# Replacements in a minibinder against a Pontibacter DUF2019 protein

The surface covered by the binder was mostly helical, with aromatic side chains at its center, a short loop at one side and charged residues around the rim. It belonged to a DUF2019 domain-containing protein from an unclassified Pontibacter, and the sequence used may be one domain of that protein. All structures and outcomes here came from model predictions, and none was measured by experiment.

Target sequence: MEKDLIEEYKSLAATCARTDYSDKASVKNHNKAVGRMSKIVEKIATGQTPEKTAQFIDLLNIPEHKTSLWAAIHILEKLSVNKENEQKALSVINLAAQGDSADALGYQYWLKNWKQNQK

Starting binder, 89 residues: SKEIKKLVEKIKKKIKNVIEIAEDIEFNPPILIERPAFIFSLLRVVKELKKELDVLARKAKNKDIALLIDIKELKRILKEVEKELKKLL

Folding the sequences together gives this model.
Amino acid sequence: MEKDLIEEYKSLAATCARTDYSDKASVKNHNKAVGRMSKIVEKIATGQTPEKTAQFIDLLNIPEHKTSLWAAIHILEKLSVNKENEQKALSVINLAAQGDSADALGYQYWLKNWKQNQK
Amino acid sequence: SKEIKKLVEKIKKKIKNVIEIAEDIEFNPPILIERPAFIFSLLRVVKELKKELDVLARKAKNKDIALLIDIKELKRILKEVEKELKKLL
Repeated sequence: MEKDLIEEYKSLAATCARTDYSDKASVKNHNKAVGRMSKIVEKIATGQTPEKTAQFIDLLNIPEHKTSLWAAIHILEKLSVNKENEQKALSVINLAAQGDSADALGYQYWLKNWKQNQK
Repeated sequence: SKEIKKLVEKIKKKIKNVIEIAEDIEFNPPILIERPAFIFSLLRVVKELKKELDVLARKAKNKDIALLIDIKELKRILKEVEKELKKLL
């Protein structure tokens, strides 16, 4: 089951990139993939291995299939990282939030909510 | 025409799917880390379906009045779906 969590995460991001939002089966597969991605991040967070955490943070450098965006959100929501890596994740999201595409609008809303909850 | 009717039926199915997907979010909310982006992706589908219906209405003009009425009703439904999706943000 658990071979390489980082490679699995990347594969799940690729699955999400193929979603047809007008097809119920495709959306069901998308939601299943997102659920598994979240579980992978939780395993990394609770496993407390610096190596695996560093490998996950390196995903911020992978733009394919919005992997860097998925990783950035998961870093900010579920991992404890230093300030440098927090800022790196924020920069990935801020760049993606520019414009008026569906993704950009979505990340503008996410950023607004995240900033409000920083208290 | 028969071709236009087939395309309208495909759009009807997509509209039904979007409604059911939106209902699943509301009644069985998935834990979606990108919930706003997901909802805006559905809104993009609604926008594209409206555009497709506009094209089909122009092609059906002066050929099939009953089909034009169906297309108008589908556009009304899409406006309501858009409003419901925005409530989920």

The binder's first helix lay against target Ser22, Lys24 and Val27, and the loop after it crossed target His30, Trp70 and Ile73. Its second helix ran between target Tyr21 and the stretch from Ala102 to Tyr109. Each design was built on and compared with the baseline, the best binder so far, which at first was the starting sequence.

## Design 1: E34V+F40Y

Binder Glu34, in the loop, hydrogen-bonded to target His30 and lay against Trp70. Binder Phe40, in the second helix, touched target Ala102, Leu105, Gly106 and Tyr109. With E34V+F40Y, the binder was predicted to bind far more weakly than the baseline.

No reliable placement on the target emerged. Valine cannot make the side-chain hydrogen bond, and tyrosine brings a hydroxyl to a largely nonpolar patch, so either could have been responsible.

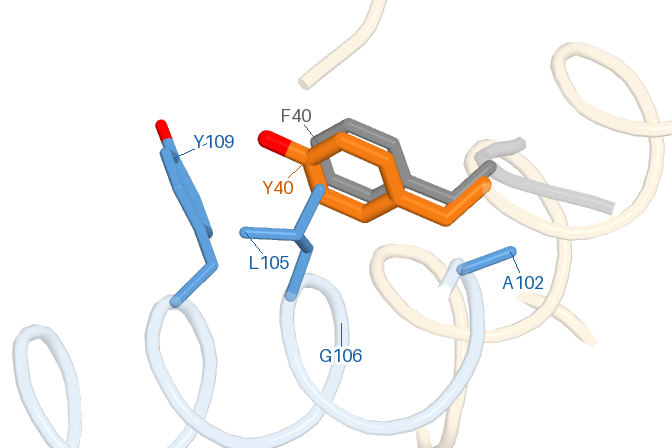
F40Y beside target Ala102, Leu105, Gly106 and Tyr109, with the old side chain gray, the new one orange and target residues blue. Dashes in these pictures mark polar contacts in a single prediction; a bond that most other predictions lack is treated as absent in the text.

## Design 2: E20D

Binder Glu20, in the first helix, lay against target Lys24 and formed a salt bridge with it. Introduced into the baseline, E20D produced a gain in predicted binding.

Asp20 kept both interactions, while binder Lys16 came close to the like-charged target Lys24. The shorter acid may have held the salt bridge with less flexibility, but the contacts did not explain the gain. This design became the baseline.

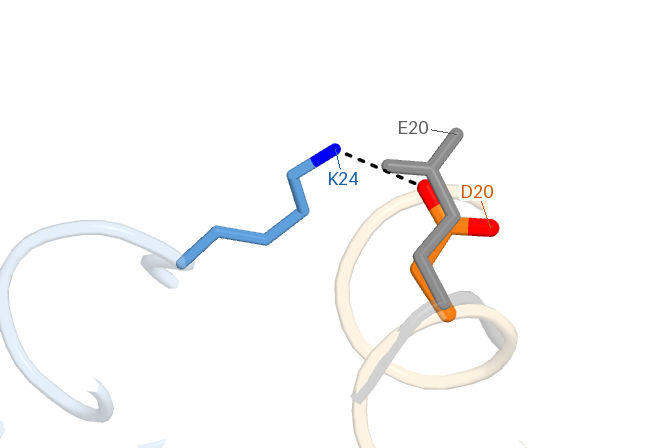
E20D beside target Lys24.

## Design 3: F40Q

In this baseline, binder Phe40 rested on target Ala102, Leu105 and Tyr109. The F40Q variant was compared with the baseline, and its predicted binding was judged much worse.

The model could not position it with confidence. A flexible, polar amide was probably a poor substitute for a flat hydrophobic ring on this patch.

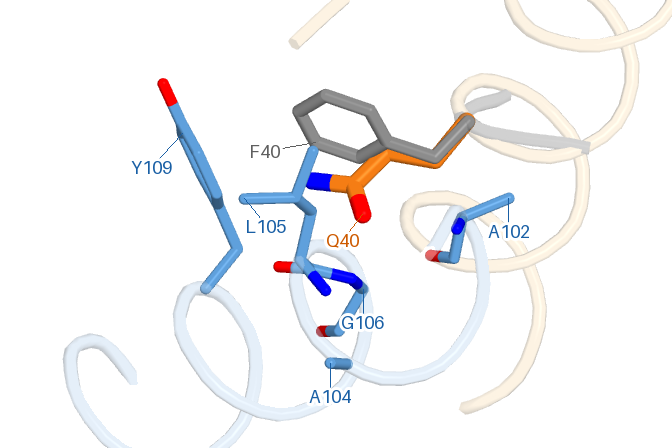
F40Q, laid onto the earlier design's pose, near target Ala102, Leu105, Gly106 and Tyr109.

## Design 4: E34G+L42A

Binder Glu34 contacted target His30 and Trp70, and binder Leu42, in the second helix, leaned on target Tyr21. Under E34G+L42A, computed binding suffered badly.

The arrangement of the complex became uncertain. Both replacements removed side-chain atoms from the interface, and glycine may also have loosened the loop, but their effects could not be separated.

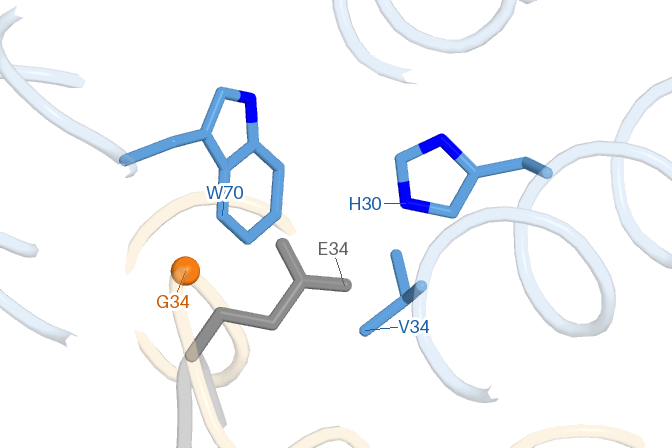
E34G near target His30, Val34 and Trp70.

## Design 5: P36I

Binder Pro36, near the start of the second helix, sat against target Gly106 and Tyr109. With P36I, the modelled hold on the target loosened sharply.

No dependable bound structure was obtained. Proline restricts the backbone and suits the first turn of a helix, so it may have supplied a local shape that isoleucine could not, despite being hydrophobic.

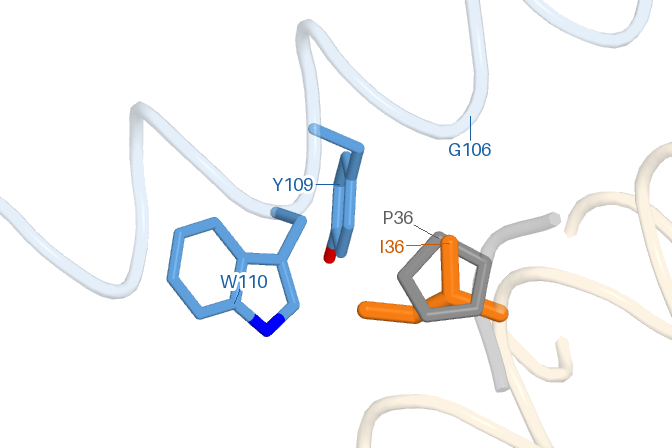
P36I near target Gly106, Tyr109 and Trp110.

## Design 6: I33F+P36I

Binder Ile33, in the loop, touched target Ile73, His74, Glu77 and Lys78, and its backbone hydrogen-bonded to Trp110. Binder Pro36 met target Gly106 and Tyr109. Assessment of I33F+P36I suggested poorer predicted binding.

Phe33 lay among target Trp70, Ile73, Tyr107 and Trp110, without the backbone hydrogen bond. Ile36 touched target Leu105, Gly106 and Tyr109, and binder Leu32 reached target Asn113. The loss was milder than with P36I alone, so the ring may have partly compensated by settling among the aromatics. The pair was still dropped.

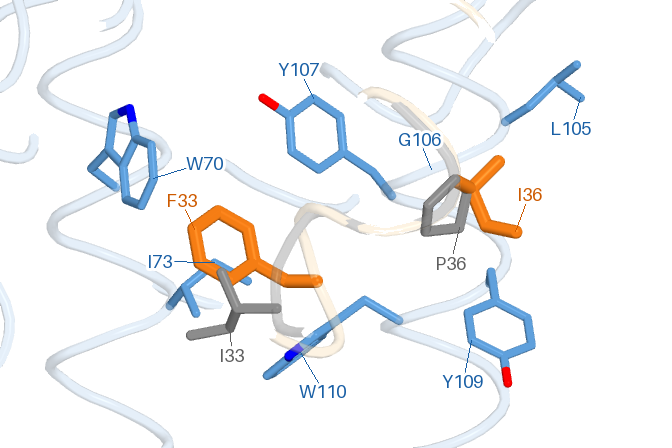
I33F+P36I near target Trp70, Ile73, Tyr107, Tyr109 and Trp110, with the old binder laid onto the new pose.

## Design 7: I21L

Binder Ile21, in the first helix, was in contact with target Lys24 and Val27. Once evaluated, I21L was expected to bind much more weakly than the baseline.

Leu21 kept those partners, but the binder shifted on the target. Its Ile31, Leu32 and Ile33 picked up target Trp70, Asn113 and Trp110, respectively, while its Ile33, Phe38 and Phe40 lost target Glu77, His30 and Tyr109. Leucine differs from isoleucine only in where it branches, which suggested that exact shape at this position helped seat the whole binder.

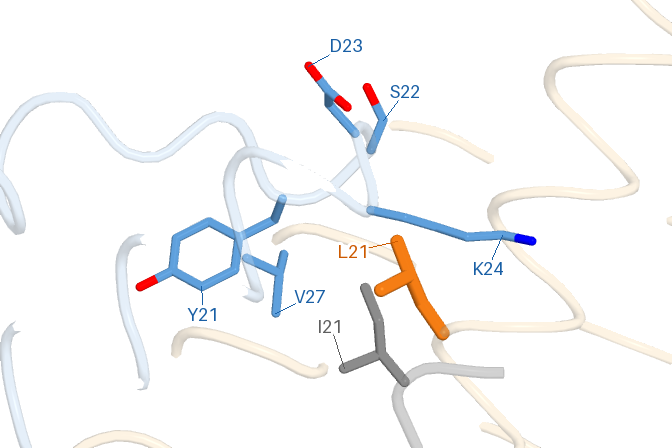
I21L near target Tyr21, Ser22, Lys24 and Val27.

## Design 8: P36I+S41Q

Binder Pro36 bordered target Gly106 and Tyr109, and binder Ser41, in the second helix, touched target Tyr21. Placed in the baseline, P36I+S41Q produced a large loss in computed binding.

Both new residues kept the old partners. Binder Ile33 exchanged target Glu77 for Trp110, binder Leu89 left target Tyr109, and binder Lys16 moved away from target Lys24. P36I had already caused a large loss alone, so this design said little about Gln41 except that it did not offset the damage.

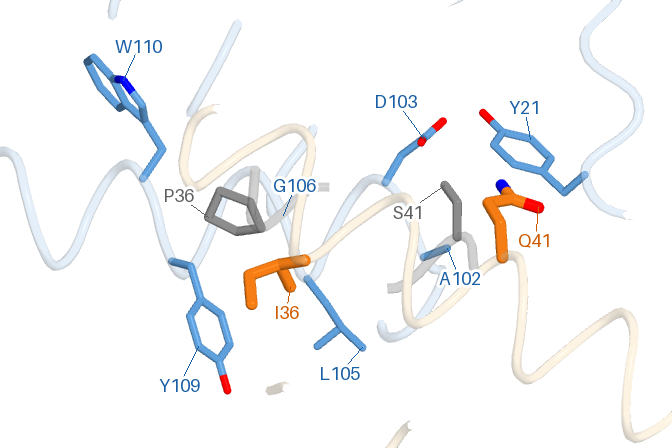
P36I+S41Q near target Tyr21, Asp103, Gly106 and Tyr109.

## Design 9: L89M

Leu89, the binder's last residue, rested against target Tyr109. The predicted binding of the L89M variant was judged far worse than that of the baseline.

Met89 had no lasting contact with the target. Binder Phe40 also lost target Tyr109, and binder Arg44 lost target Ala102. The branched leucine may have braced this edge of the interface in a way that the more flexible methionine did not.

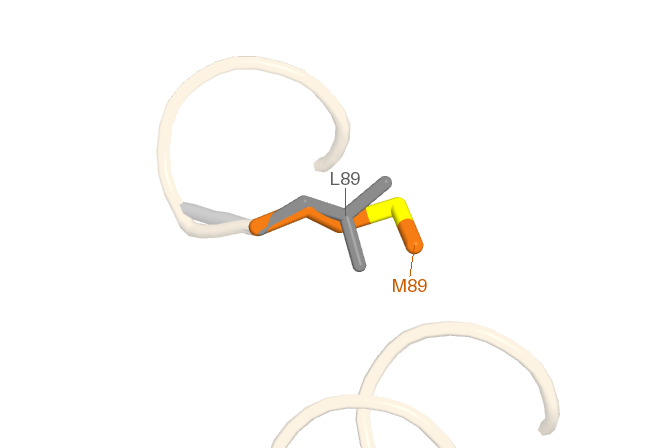
L89M, with the old binder laid onto the new pose and no target residue close enough to be drawn.

## Design 10: V18F

Binder Val18, in the first helix, touched Ser22 in the target's loop. In the case of V18F, predicted binding suffered heavily.

The model found no convincing way to dock the variant. The much larger ring probably crowded either the target loop or the binder's own helices.

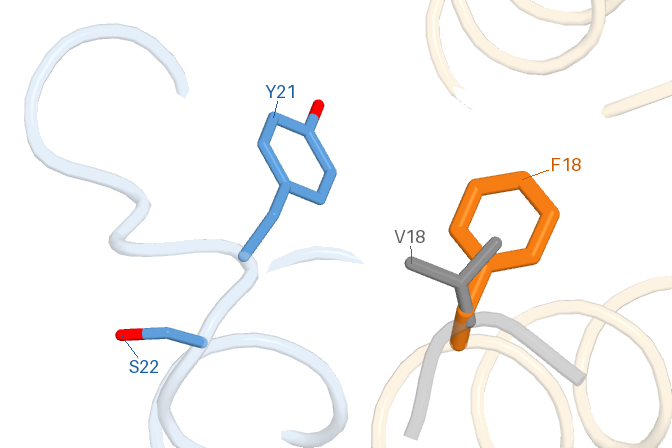
V18F near target Tyr21 and Ser22.

## Design 11: E34L+F38I

Binder Glu34 met target His30 and Trp70, while binder Phe38, in the second helix, spanned target Tyr21, Val27 and His30. With E34L+F38I, the computed grip on the target slackened greatly.

The binder's position could not be trusted. The pair removed both a hydrogen-bonding group and an aromatic ring from around target His30, and either loss may have mattered.

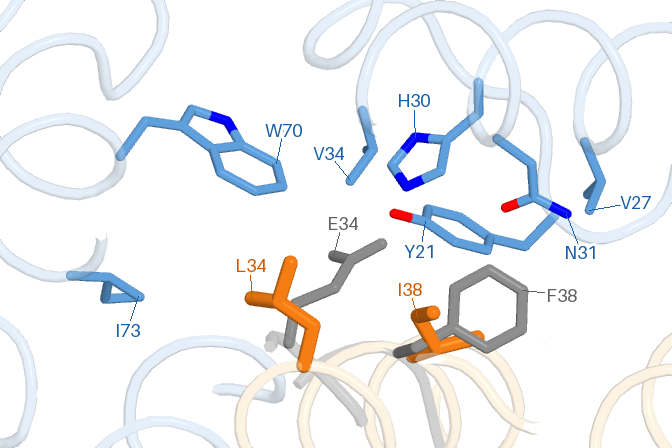
E34L+F38I, laid onto the earlier design's pose, near target Tyr21, Val27, His30 and Trp70.

## Design 12: L42K

Binder Leu42 lay against the ring of target Tyr21, as did the nearby binder Phe38 and Val45. Modelling L42K suggested much poorer binding.

No well-defined complex resulted. Lysine likely placed a charge in the hydrophobic cluster around that tyrosine, where it would be costly to bury.

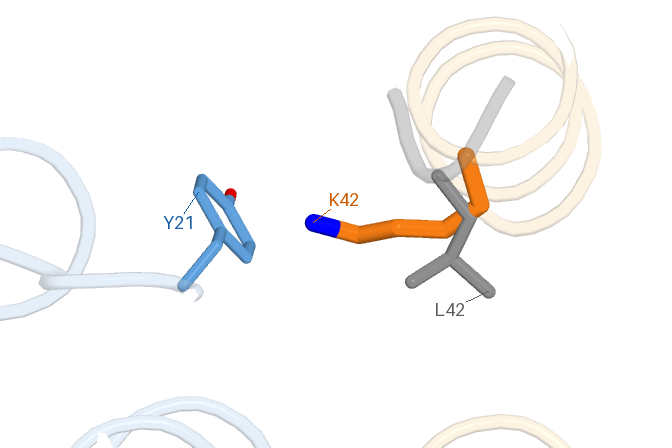
L42K beside target Tyr21.

## Design 13: K14H+E34Y

Binder Lys14, in the first helix, touched target Ser22, and binder Glu34 engaged target His30 and Trp70. Evaluated together, K14H+E34Y gave a binder predicted to bind far more weakly than the baseline.

Its placement was unreliable. Each replacement swapped a flexible, charged side chain for a rigid ring that may have fitted poorly, and neither could be singled out.

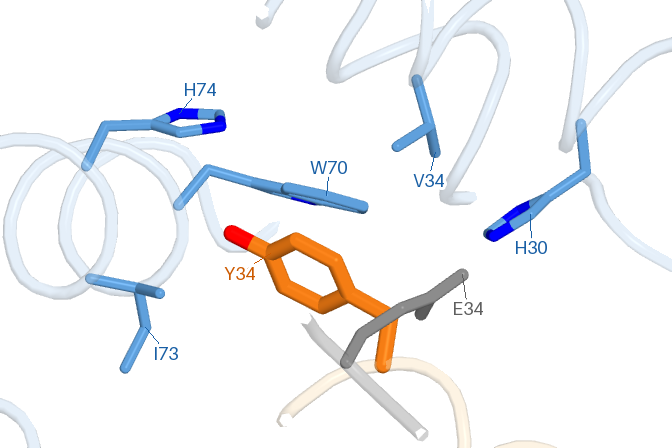
E34Y near target His30, Trp70, Ile73 and His74.

## Design 14: K14L+N17W

Binder Lys14 lay against target Ser22. One helical turn along, binder Asn17 hydrogen-bonded to the backbone of that serine and touched target Lys24. Added to the baseline, K14L+N17W produced a steep loss in predicted binding.

The variant could not be confidently located on the target. A small amide suits an exposed backbone, and these bulky or greasy side chains plausibly suited the polar loop less well, although their separate effects were unknown.

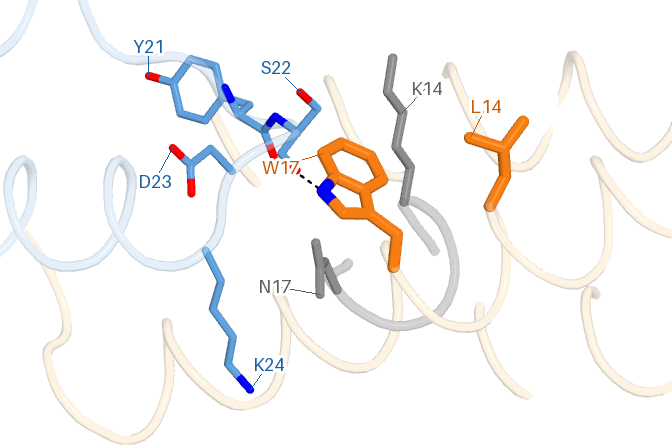
K14L+N17W near target Tyr21, Ser22, Asp23 and Lys24.

## Design 15: E34H

Binder Glu34 made its hydrogen bond to target His30 while resting on Trp70. Set against the baseline, the E34H variant was judged far worse in computed binding.

His34 touched target Trp70, Ile73 and Tyr107, and hydrogen-bonded to Tyr107 in place of His30. The new contacts did not explain the loss, though the ring may have been an awkward fit among these large neighbors.

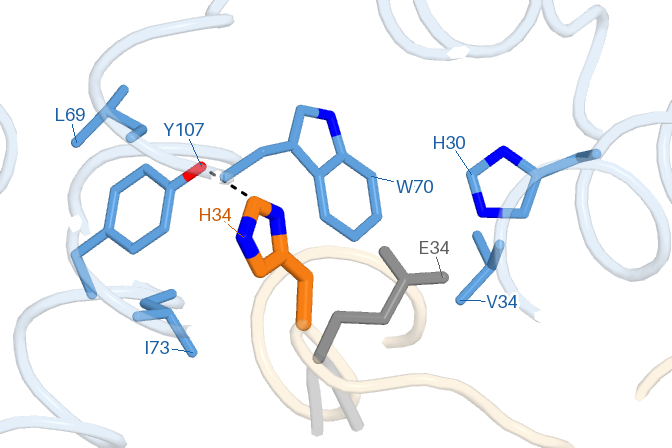
E34H near target His30, Trp70, Ile73 and Tyr107.

## Design 16: E34S

The baseline still had binder Glu34 reaching to target His30 and Trp70. As for E34S, predicted binding fell a long way.

Ser34 kept the contact with target Trp70 but made no hydrogen bond to His30. Binder Ile33 gained target Trp70 and lost Glu77. Serine may have been too small to fill the site, and it gained no other interaction in return for the lost bond.

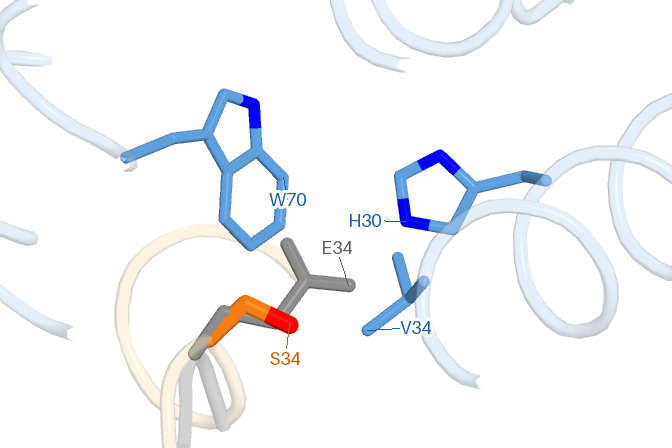
E34S near target His30, Val34 and Trp70.

## Design 17: E34N+S41Q

Binder Glu34 contacted target His30 and Trp70, and binder Ser41 touched target Tyr21. With E34N+S41Q, the predicted hold on the target tightened.

Asn34 lay against target Ile73 with no bond to His30, so that bond was dispensable in this setting. Gln41 stayed on target Tyr21 and added a hydrogen bond to Asp103. Binder Ile33 gained target Trp70, and binder Lys16 was no longer close to target Lys24.

Glutamine's longer reach offered a plausible explanation, as did asparagine's intermediate size. Neither replacement was tried alone, so the credit belonged to the pair, and both entered the baseline.

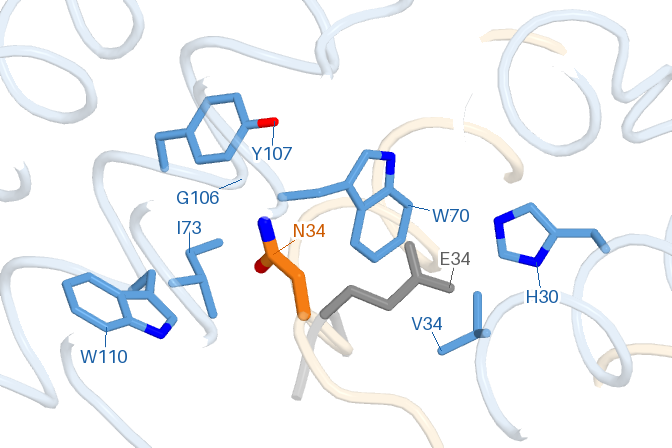
E34N near target His30, Trp70, Ile73 and Tyr107.

## Design 18: A37I

Binder Ala37, in the second helix, only grazed target Gly106. Assessment of A37I suggested better predicted binding.

Ile37 fitted against target Gly106, Tyr107 and Trp110. Binder Leu32 gained target Asn31 and Val34, and the backbone of binder Ile33 hydrogen-bonded to target Trp110. In exchange, binder Ile33, Asn34 and Pro36 lost target Trp70, Ile73 and Gly106, respectively.

Glycine leaves a hollow on a helix surface, and isoleucine probably filled this one while reaching the rings beside it. A37I was carried forward.

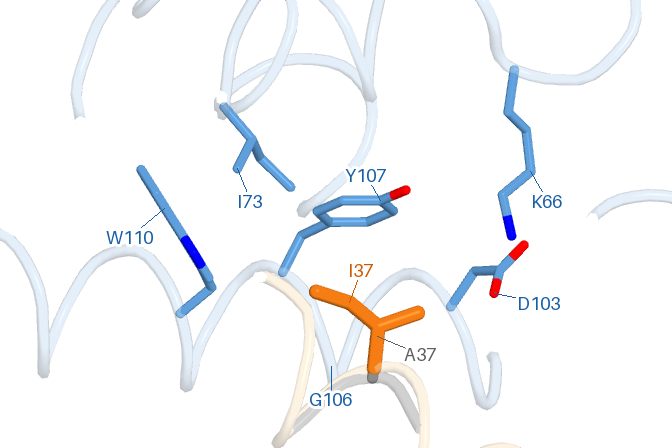
A37I near target Gly106, Tyr107 and Trp110.

## Design 19: P36Y

Binder Pro36 now sat against target Tyr109 and Trp110. On evaluation, P36Y was predicted to bind far more weakly than the baseline.

Tyr36 kept both partners and added target Gly106. However, binder Ile37 lost target Trp110, and binder Leu32 lost target Asn31 and Val34. As with isoleucine here, a larger side chain without proline's backbone constraint seemed to disturb the junction of loop and helix.

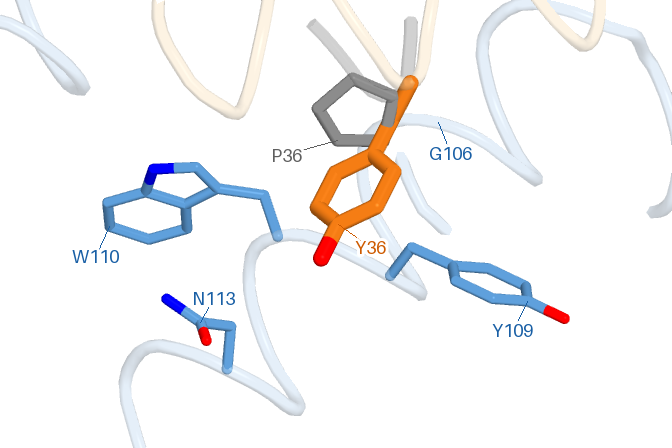
P36Y near target Gly106, Tyr109, Trp110 and Asn113.

## The resulting binder

The best binder was design 18, carrying E20D+E34N+A37I+S41Q. Its predicted binding was far better than that of the starting sequence, and its interface was modelled with confidence.

Final sequence: SKEIKKLVEKIKKKIKNVIDIAEDIEFNPPILINRPIFIFQLLRVVKELKKELDVLARKAKNKDIALLIDIKELKRILKEVEKELKKLL

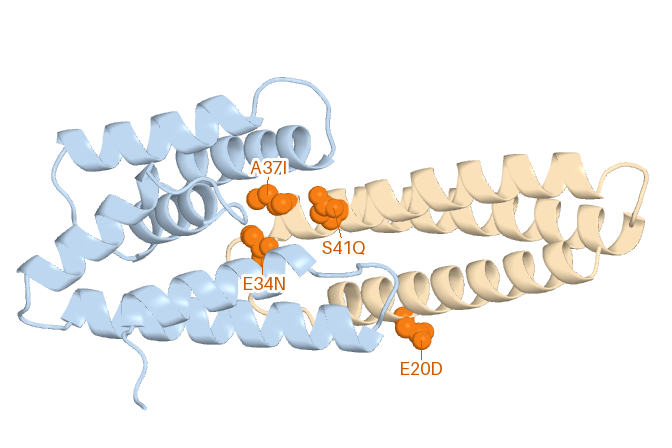
The whole final complex, with the target pale blue, the binder pale orange and the side chains that differ from the start shown as orange spheres.

## What this target wanted from a binder

The predictions favored closely fitted hydrophobic side chains along the target helix bearing Gly106, Tyr109 and Trp110. These were a compact proline at binder position 36, isoleucine at 37, phenylalanine at 40 and leucine at 89. Around target Tyr21 and Val27, they favored binder Ile21 and Leu42, alongside Phe38 and Val45, whose individual roles were not isolated. In the loop, binder Ile33 lay on target Ile73 and its neighbors and offered its backbone to Trp110.

Polar groups were favored where they had a partner. A short acid at binder position 20 paired with target Lys24, and binder Asn17, never replaced alone, bonded to the backbone of target Ser22. Binder Gln41 reached target Asp103 and was favored in combination with Asn34, which ended up against target Trp70. Every other replacement at position 34 appeared in a design with much weaker predicted binding.

The predictions argued against replacing binder Pro36 with larger residues, adding bulk at position 18, or putting a polar side chain at 40 or a charge at 42. Even I21L and L89M brought large predicted losses, so similar chemistry was no guarantee of a similar fit. The one favored addition of hydrophobic bulk came where a small binder residue had left room opposite a target glycine.